User: The target is a bacterial DUF3223 domain-containing protein.

Target sequence: MPAKPIDLGPMHFEKKEDAVAYLHKMLHRYDLGDKVSDDDAIILRAALAHHRDAEVKVGCGITYFSVRTADFGTRCFWLNRNDGTTEKFSHKTCIYST

Starting antibody Fv, numbered sequentially along each chain: VH: EVQLVQSGPELKKPGASVKVSCKASGYISRSLLLNWVRQAPGQGLEWMGWIIFFWGEPTYADDFKGRFVFSLDTSVSTAYLQISSLKAEDTAVYYCERINYHNNWGQGTLVTVSS VL: DIQVTQSPSSLSASVGDRVTITCITSTDISKFSNWYQQKPGKVPKLLISGASNLQPGVPSRFSGSGSGTDFTLTISSLQPEDVATYYCLQLHNGLFTFGQGTKVEIK

Expert: All structures and binding effects discussed here are computed, and none has been measured.

User: The first round is heavy Ile52Phe, in CDR-H2, where the isoleucine only grazes target Arg45 and Ala46. What happens?

Expert: The modelled interface improves, and this becomes the reference. Phe52 rests against target Ile42, Arg45 and Ala46, although heavy Phe54 loses target Val58. The larger ring probably fills space along this helix that isoleucine leaves empty.

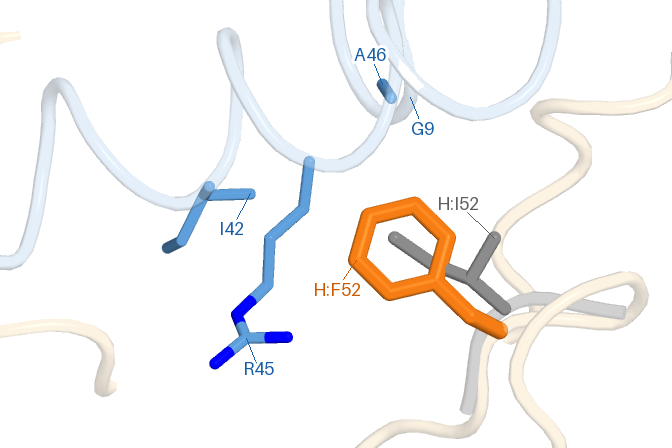
Heavy Ile52Phe beside target Ile42, Arg45 and Ala46, with the old side chain gray, the new one orange and target residues blue. Only one of the repeated predictions is pictured each time, with dashes for its possible hydrogen bonds; the text counts only contacts that most of the models share.

User: Light Phe32, in CDR-L1, lies against target Pro10 and Met11. What does Phe32Ser do?

Expert: The design is less likely to bind, by the model, so phenylalanine stays. Serine makes no lasting contact, and light Leu91 loses target Asp39. A small polar side chain apparently cannot cover this nonpolar patch.

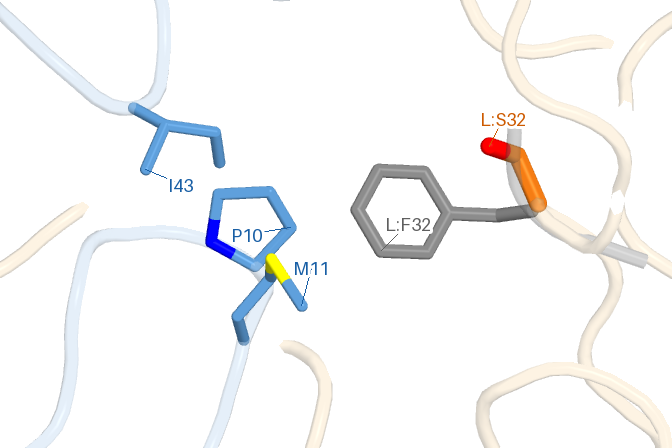
Light Phe32Ser with target Pro10, Met11 and Ile43.

User: Heavy Ser31, in CDR-H1, touches target Ala46 and His50 and hydrogen-bonds to His50 and the backbones of Asp7 and Gly9. What about Ser31Tyr?

Expert: The predicted effect is positive, and the edit joins the reference. The hydrogen bonds disappear, and tyrosine leans on target Ala49 and His50. Heavy Phe54 regains target Val58, while heavy Arg30 and Phe52 loosen against target Ala49 and Ile42, respectively. Burying a broad ring may be worth more here than polar bonds that water can also supply.

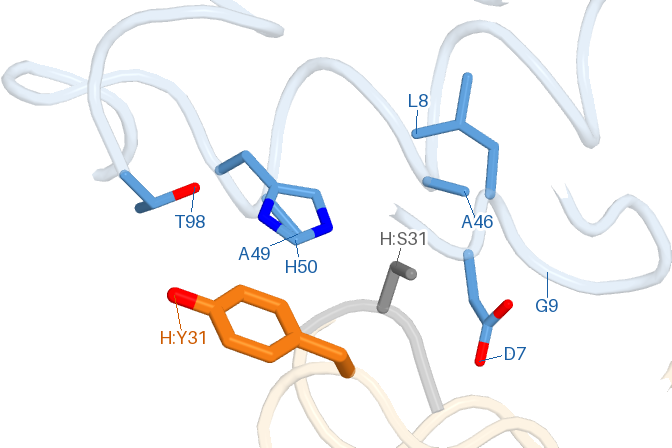
Heavy Ser31Tyr among target Asp7, Gly9, Ala46, Ala49 and His50.

User: Next is heavy Trp55Phe, in CDR-H2. The tryptophan contacts target Arg45, Leu48, Val58 and Ile62 and hydrogen-bonds to the Arg45 backbone.

Expert: The modelled interaction gets stronger, so Phe55 is carried forward. It keeps only target Arg45 and Val58, but heavy Phe52 settles against Arg45 and heavy His102 gains a hydrogen bond to target Asp7. The smaller ring may let its neighbours seat better.

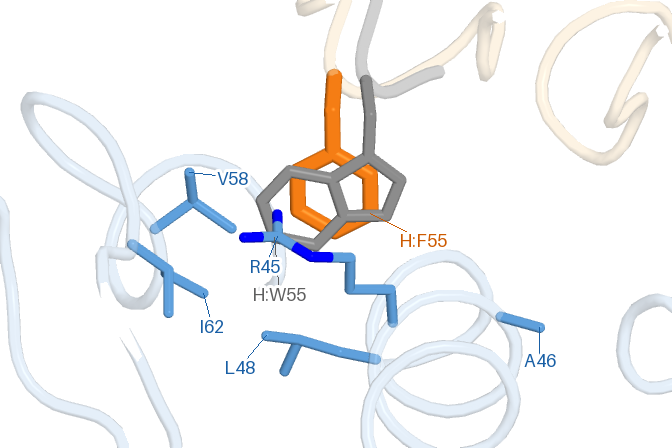
Heavy Trp55Phe with target Arg45, Leu48, Val58 and Ile62.

User: Light Ser30, in CDR-L1, just brushes target Asp39. How does Ser30Arg fare?

Expert: The prediction is essentially unchanged, and the reference stands. The arginine ends up near the similarly charged target Arg29 and forms no salt bridge, which may be why it adds nothing.

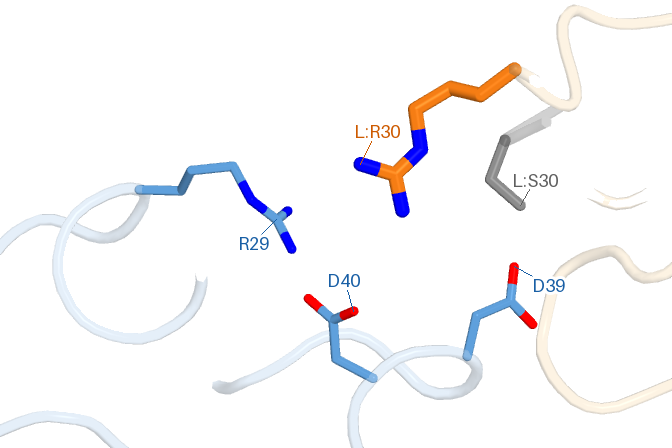
Light Ser30Arg near target Arg29, Asp39 and Asp40.

User: Back at heavy Phe55, which sits on target Arg45 and Val58, what comes of Phe55Leu?

Expert: The modelled interface deteriorates, and Phe55 remains. Leucine reaches the same residues, and heavy Phe54 picks up target Leu48. However, heavy Phe54, Asn100 and His102 lose target Glu55, Pro10 and Asp7, respectively. With tryptophan also behind phenylalanine, the site seems to prefer a flat ring of moderate size.

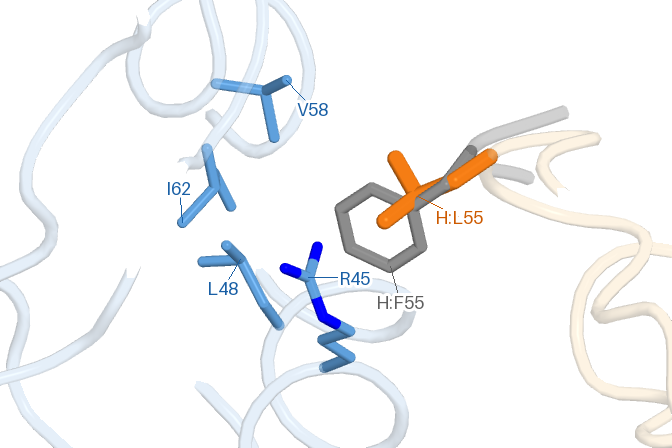
Heavy Phe55Leu with target Arg45, Leu48, Val58 and Ile62.

User: Light Asn53, in CDR-L2, has no consistent contact with the target. Does Asn53Arg matter?

Expert: The design is about as likely to bind, by the model, and the edit is left out. Arginine only skims target His12, presumably too lightly to help.

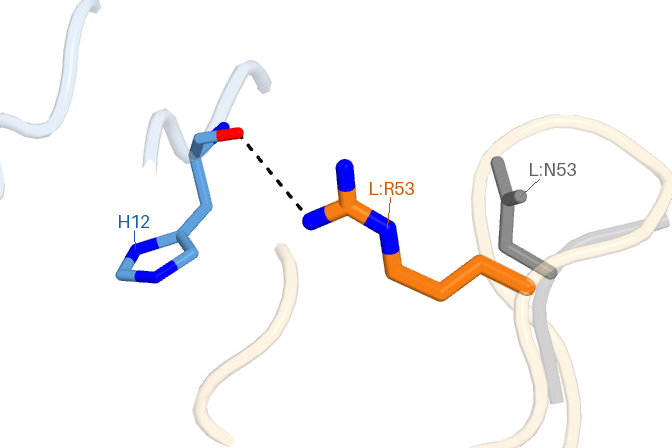
Light Asn53Arg near target His12.

User: And light Ala51Val, in the same loop, where the alanine is also out of contact?

Expert: The predicted effect is neutral, so the reference holds. Valine stays clear of the target too. Heavy Arg98 loses its salt bridge to target Asp7 and heavy Asn100 leaves target Pro10, which suggests that these contacts are dispensable.

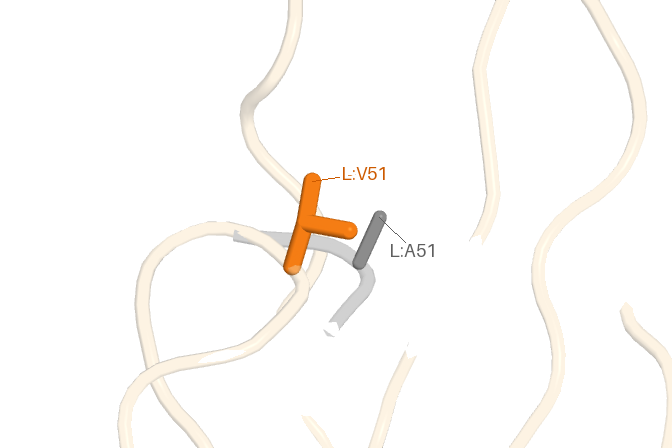
Light Ala51Val, with no target residue close enough to draw.

User: Heavy Glu57, in CDR-H2, lightly touches target Arg45, Gly61, Ile62 and Asn82. What about Glu57Ser?

Expert: The modelled interaction stays much the same, and glutamate is retained. Serine makes no persistent contact, so the glutamate's glancing ones probably contribute little.

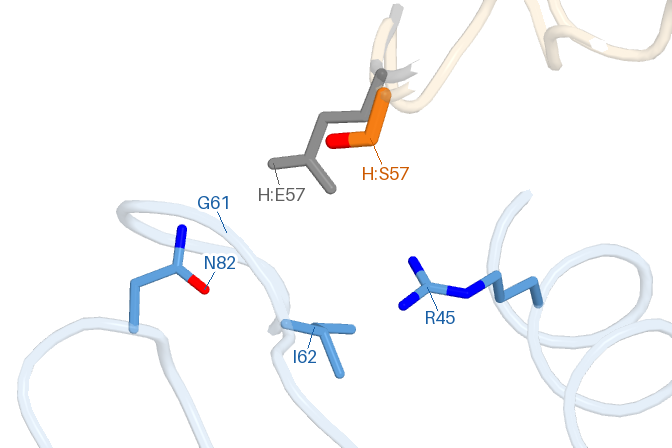
Heavy Glu57Ser with target Arg45, Gly61, Ile62 and Asn82.

User: This round combines heavy Ile99Phe and His102Pro, in CDR-H3, with light Ser52Asn, in CDR-L2. Ile99 rests on target Pro10, His102 hydrogen-bonds to target Asp7, and Ser52 is out of contact.

Expert: The result is expected to be a stronger binder, and all three edits enter the reference. Phe99 still covers target Pro10, while Pro102 and Asn52 stay off the target. Heavy Asn100 shifts from target Pro10 to Gly9, and heavy Tyr101 gains contact with target Asp7 and a backbone-to-backbone hydrogen bond with Gly9. The salt bridge from heavy Arg98 to target Asp7 goes. CDR-H3 may now fit this stretch better, but no single edit can be credited.

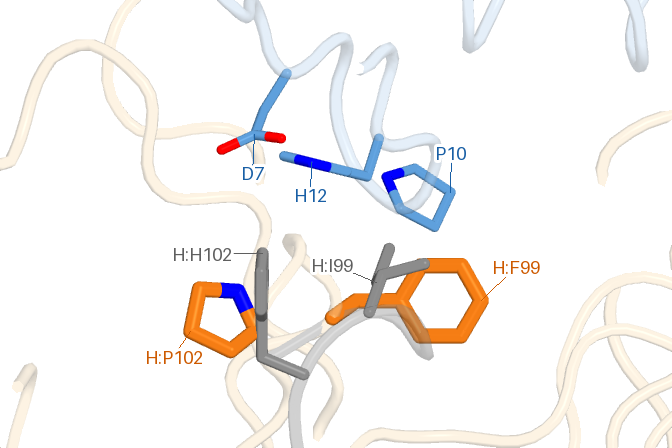
Heavy Ile99Phe and His102Pro with target Asp7, Pro10 and His12.

User: Heavy Phe54, in CDR-H2, nestles among target Ala49, Ala54, Glu55 and Val58. What does Phe54Asp do?

Expert: The predicted effect is strongly negative, and the edit is dropped. The model cannot place this variant reliably, so its contacts are unknown. Plausibly, losing the ring empties a largely nonpolar site, and the new negative charge repels target Glu55.

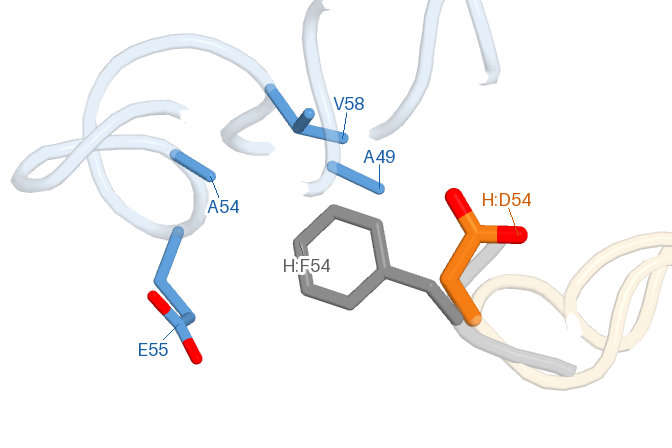
Heavy Phe54Asp, laid onto the earlier design's pose, with target Ala49, Ala54, Glu55 and Val58.

User: Light Gly94, in CDR-L3, hydrogen-bonds through its backbone to target Asp39. How about Gly94Lys?

Expert: This is expected to be a much weaker binder, so glycine stays. Lysine keeps the backbone bond and touches target Asp38 without forming a salt bridge, while light Phe96 loses target Ile42. The loop may need glycine's small size or backbone freedom to sit properly.

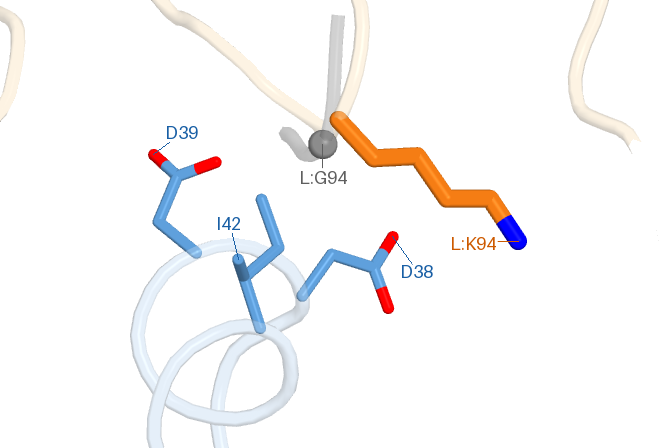
Light Gly94Lys with target Asp38, Asp39 and Ile42.

User: What about heavy Phe54Tyr, which adds a hydroxyl to the ring lying against target Ala49, Ala54, Glu55 and Val58?

Expert: The modelled interface deteriorates sharply, and Phe54 is kept. Tyrosine holds target Ala49 and hydrogen-bonds to the Glu55 backbone, but no longer sits against Ala54 or Val58. Heavy Arg30 loses its salt bridge to target Glu55 and light Phe96 loses target Ile42, although light Phe32 gains target Met11 and Ile43. Together with the aspartate result, this suggests a snug site that tolerates polar groups poorly.

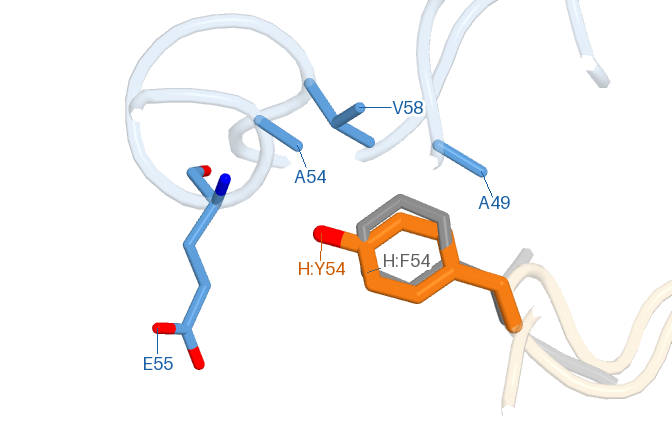
Heavy Phe54Tyr with target Ala49, Ala54, Glu55 and Val58.

User: Heavy Asn100, in CDR-H3, lies against target Gly9. What follows from Asn100His?

Expert: By the model, the design is far less likely to bind, and the reference is unchanged. Histidine contacts target Asp7 instead, and heavy Tyr101 loses both Asp7 and its backbone bond to target Gly9. Heavy Phe55 also loses a contact with target Leu48, while heavy Arg30 gains a hydrogen bond to the target His51 backbone. The bulkier ring probably disturbs the close fit of CDR-H3.

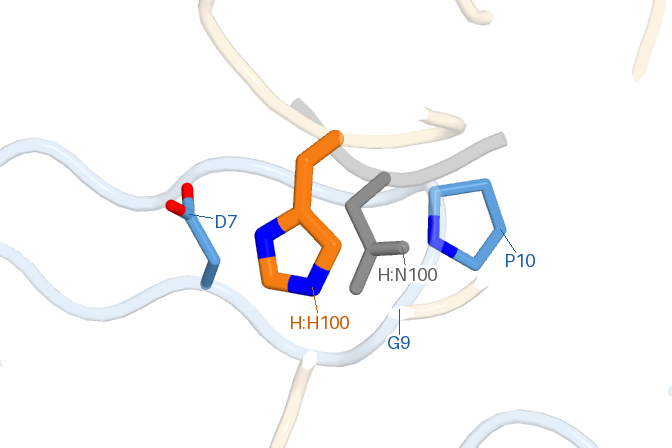
Heavy Asn100His with target Asp7, Gly9 and Pro10.

User: Now heavy Leu33Ile, in CDR-H1, comes with heavy Phe55Trp and light Ser30Asp. Leu33 rests on target Gly9, Phe55 on target Arg45, Leu48 and Val58, and Ser30 grazes target Asp39.

Expert: The modelled interaction gets weaker, and none is adopted. Ile33 hardly reaches target Gly9, Trp55 misses target Leu48, and Asp30 sits near the similarly charged target Asp40. Light Phe96 also loses target Ile42. The result fits the earlier preference for Phe55, but looser packing or charge repulsion from the other edits could also contribute.

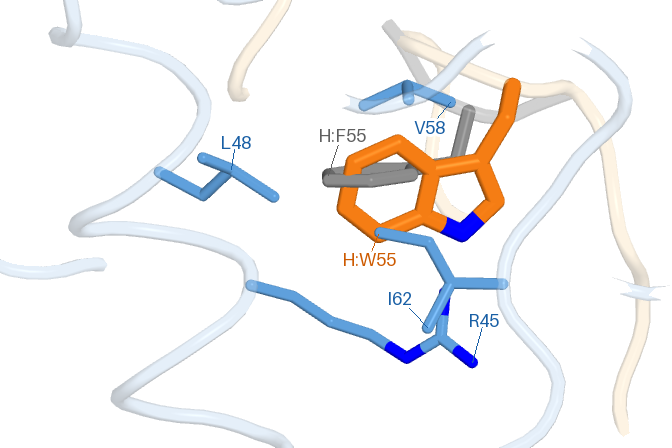
Heavy Phe55Trp with target Arg45, Leu48, Val58 and Ile62.

User: Light His92, in CDR-L3, makes only faint contact with target Asp39. What does His92Phe do?

Expert: Its predicted effect is strongly negative, so histidine stays. Phenylalanine touches target Asp39 just as faintly, and light Phe32 gains target Met11. Heavy Phe55 loses target Leu48, and heavy Asn100 and Tyr101 lose their hold on target Gly9. The damage seems indirect, and the local contacts do not explain it.

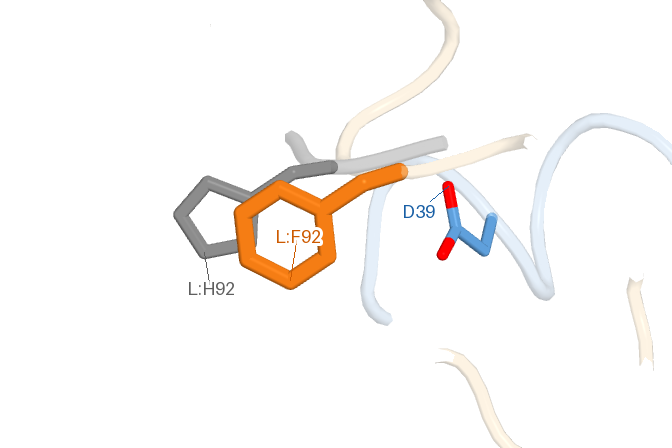
Light His92Phe beside target Asp39.

User: Which design comes out best overall?

Expert: The reference from round ten, with heavy Ser31Tyr, Ile52Phe, Trp55Phe, Ile99Phe and His102Pro, plus light Ser52Asn. It is expected to be a much stronger binder than the start, and the model is confident in its interface.

Final sequence: VH: EVQLVQSGPELKKPGASVKVSCKASGYISRYLLLNWVRQAPGQGLEWMGWIFFFFGEPTYADDFKGRFVFSLDTSVSTAYLQISSLKAEDTAVYYCERFNYPNNWGQGTLVTVSS VL: DIQVTQSPSSLSASVGDRVTITCITSTDISKFSNWYQQKPGKVPKLLISGANNLQPGVPSRFSGSGSGTDFTLTISSLQPEDVATYYCLQLHNGLFTFGQGTKVEIK

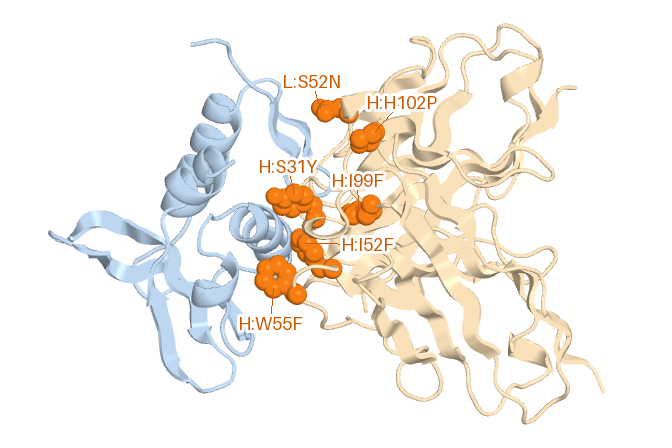
The whole final complex, with the target pale blue, the binder pale orange and side chains that differ from the start as orange spheres.

User: So what does this target want from a binder?

Expert: The predictions favor aromatic rings over the target's helical surface from Arg45 to Val58: tyrosine at heavy 31 and phenylalanine at heavy 52, 54 and 55. Heavy Arg30 borders this patch with a salt bridge to target Glu55, while heavy Trp50 and light Leu91 and Phe96 cover target Ile42.

Around target Gly9 and Pro10, they favor nonpolar cover from light Phe32 and heavy Leu33 and Phe99, a compact asparagine at heavy 100, and backbone pairing from heavy Tyr101. Light Asn93 and Gly94 meet target Asp39 through their backbones.

The changes to avoid, by the model, are polar groups at heavy 54, leucine or tryptophan at heavy 55, serine at light 32, histidine at heavy 100, lysine at light 94 and phenylalanine at light 92. Single edits at the rim, at light 30, 51 and 53 and heavy 57, offer no clear predicted gain.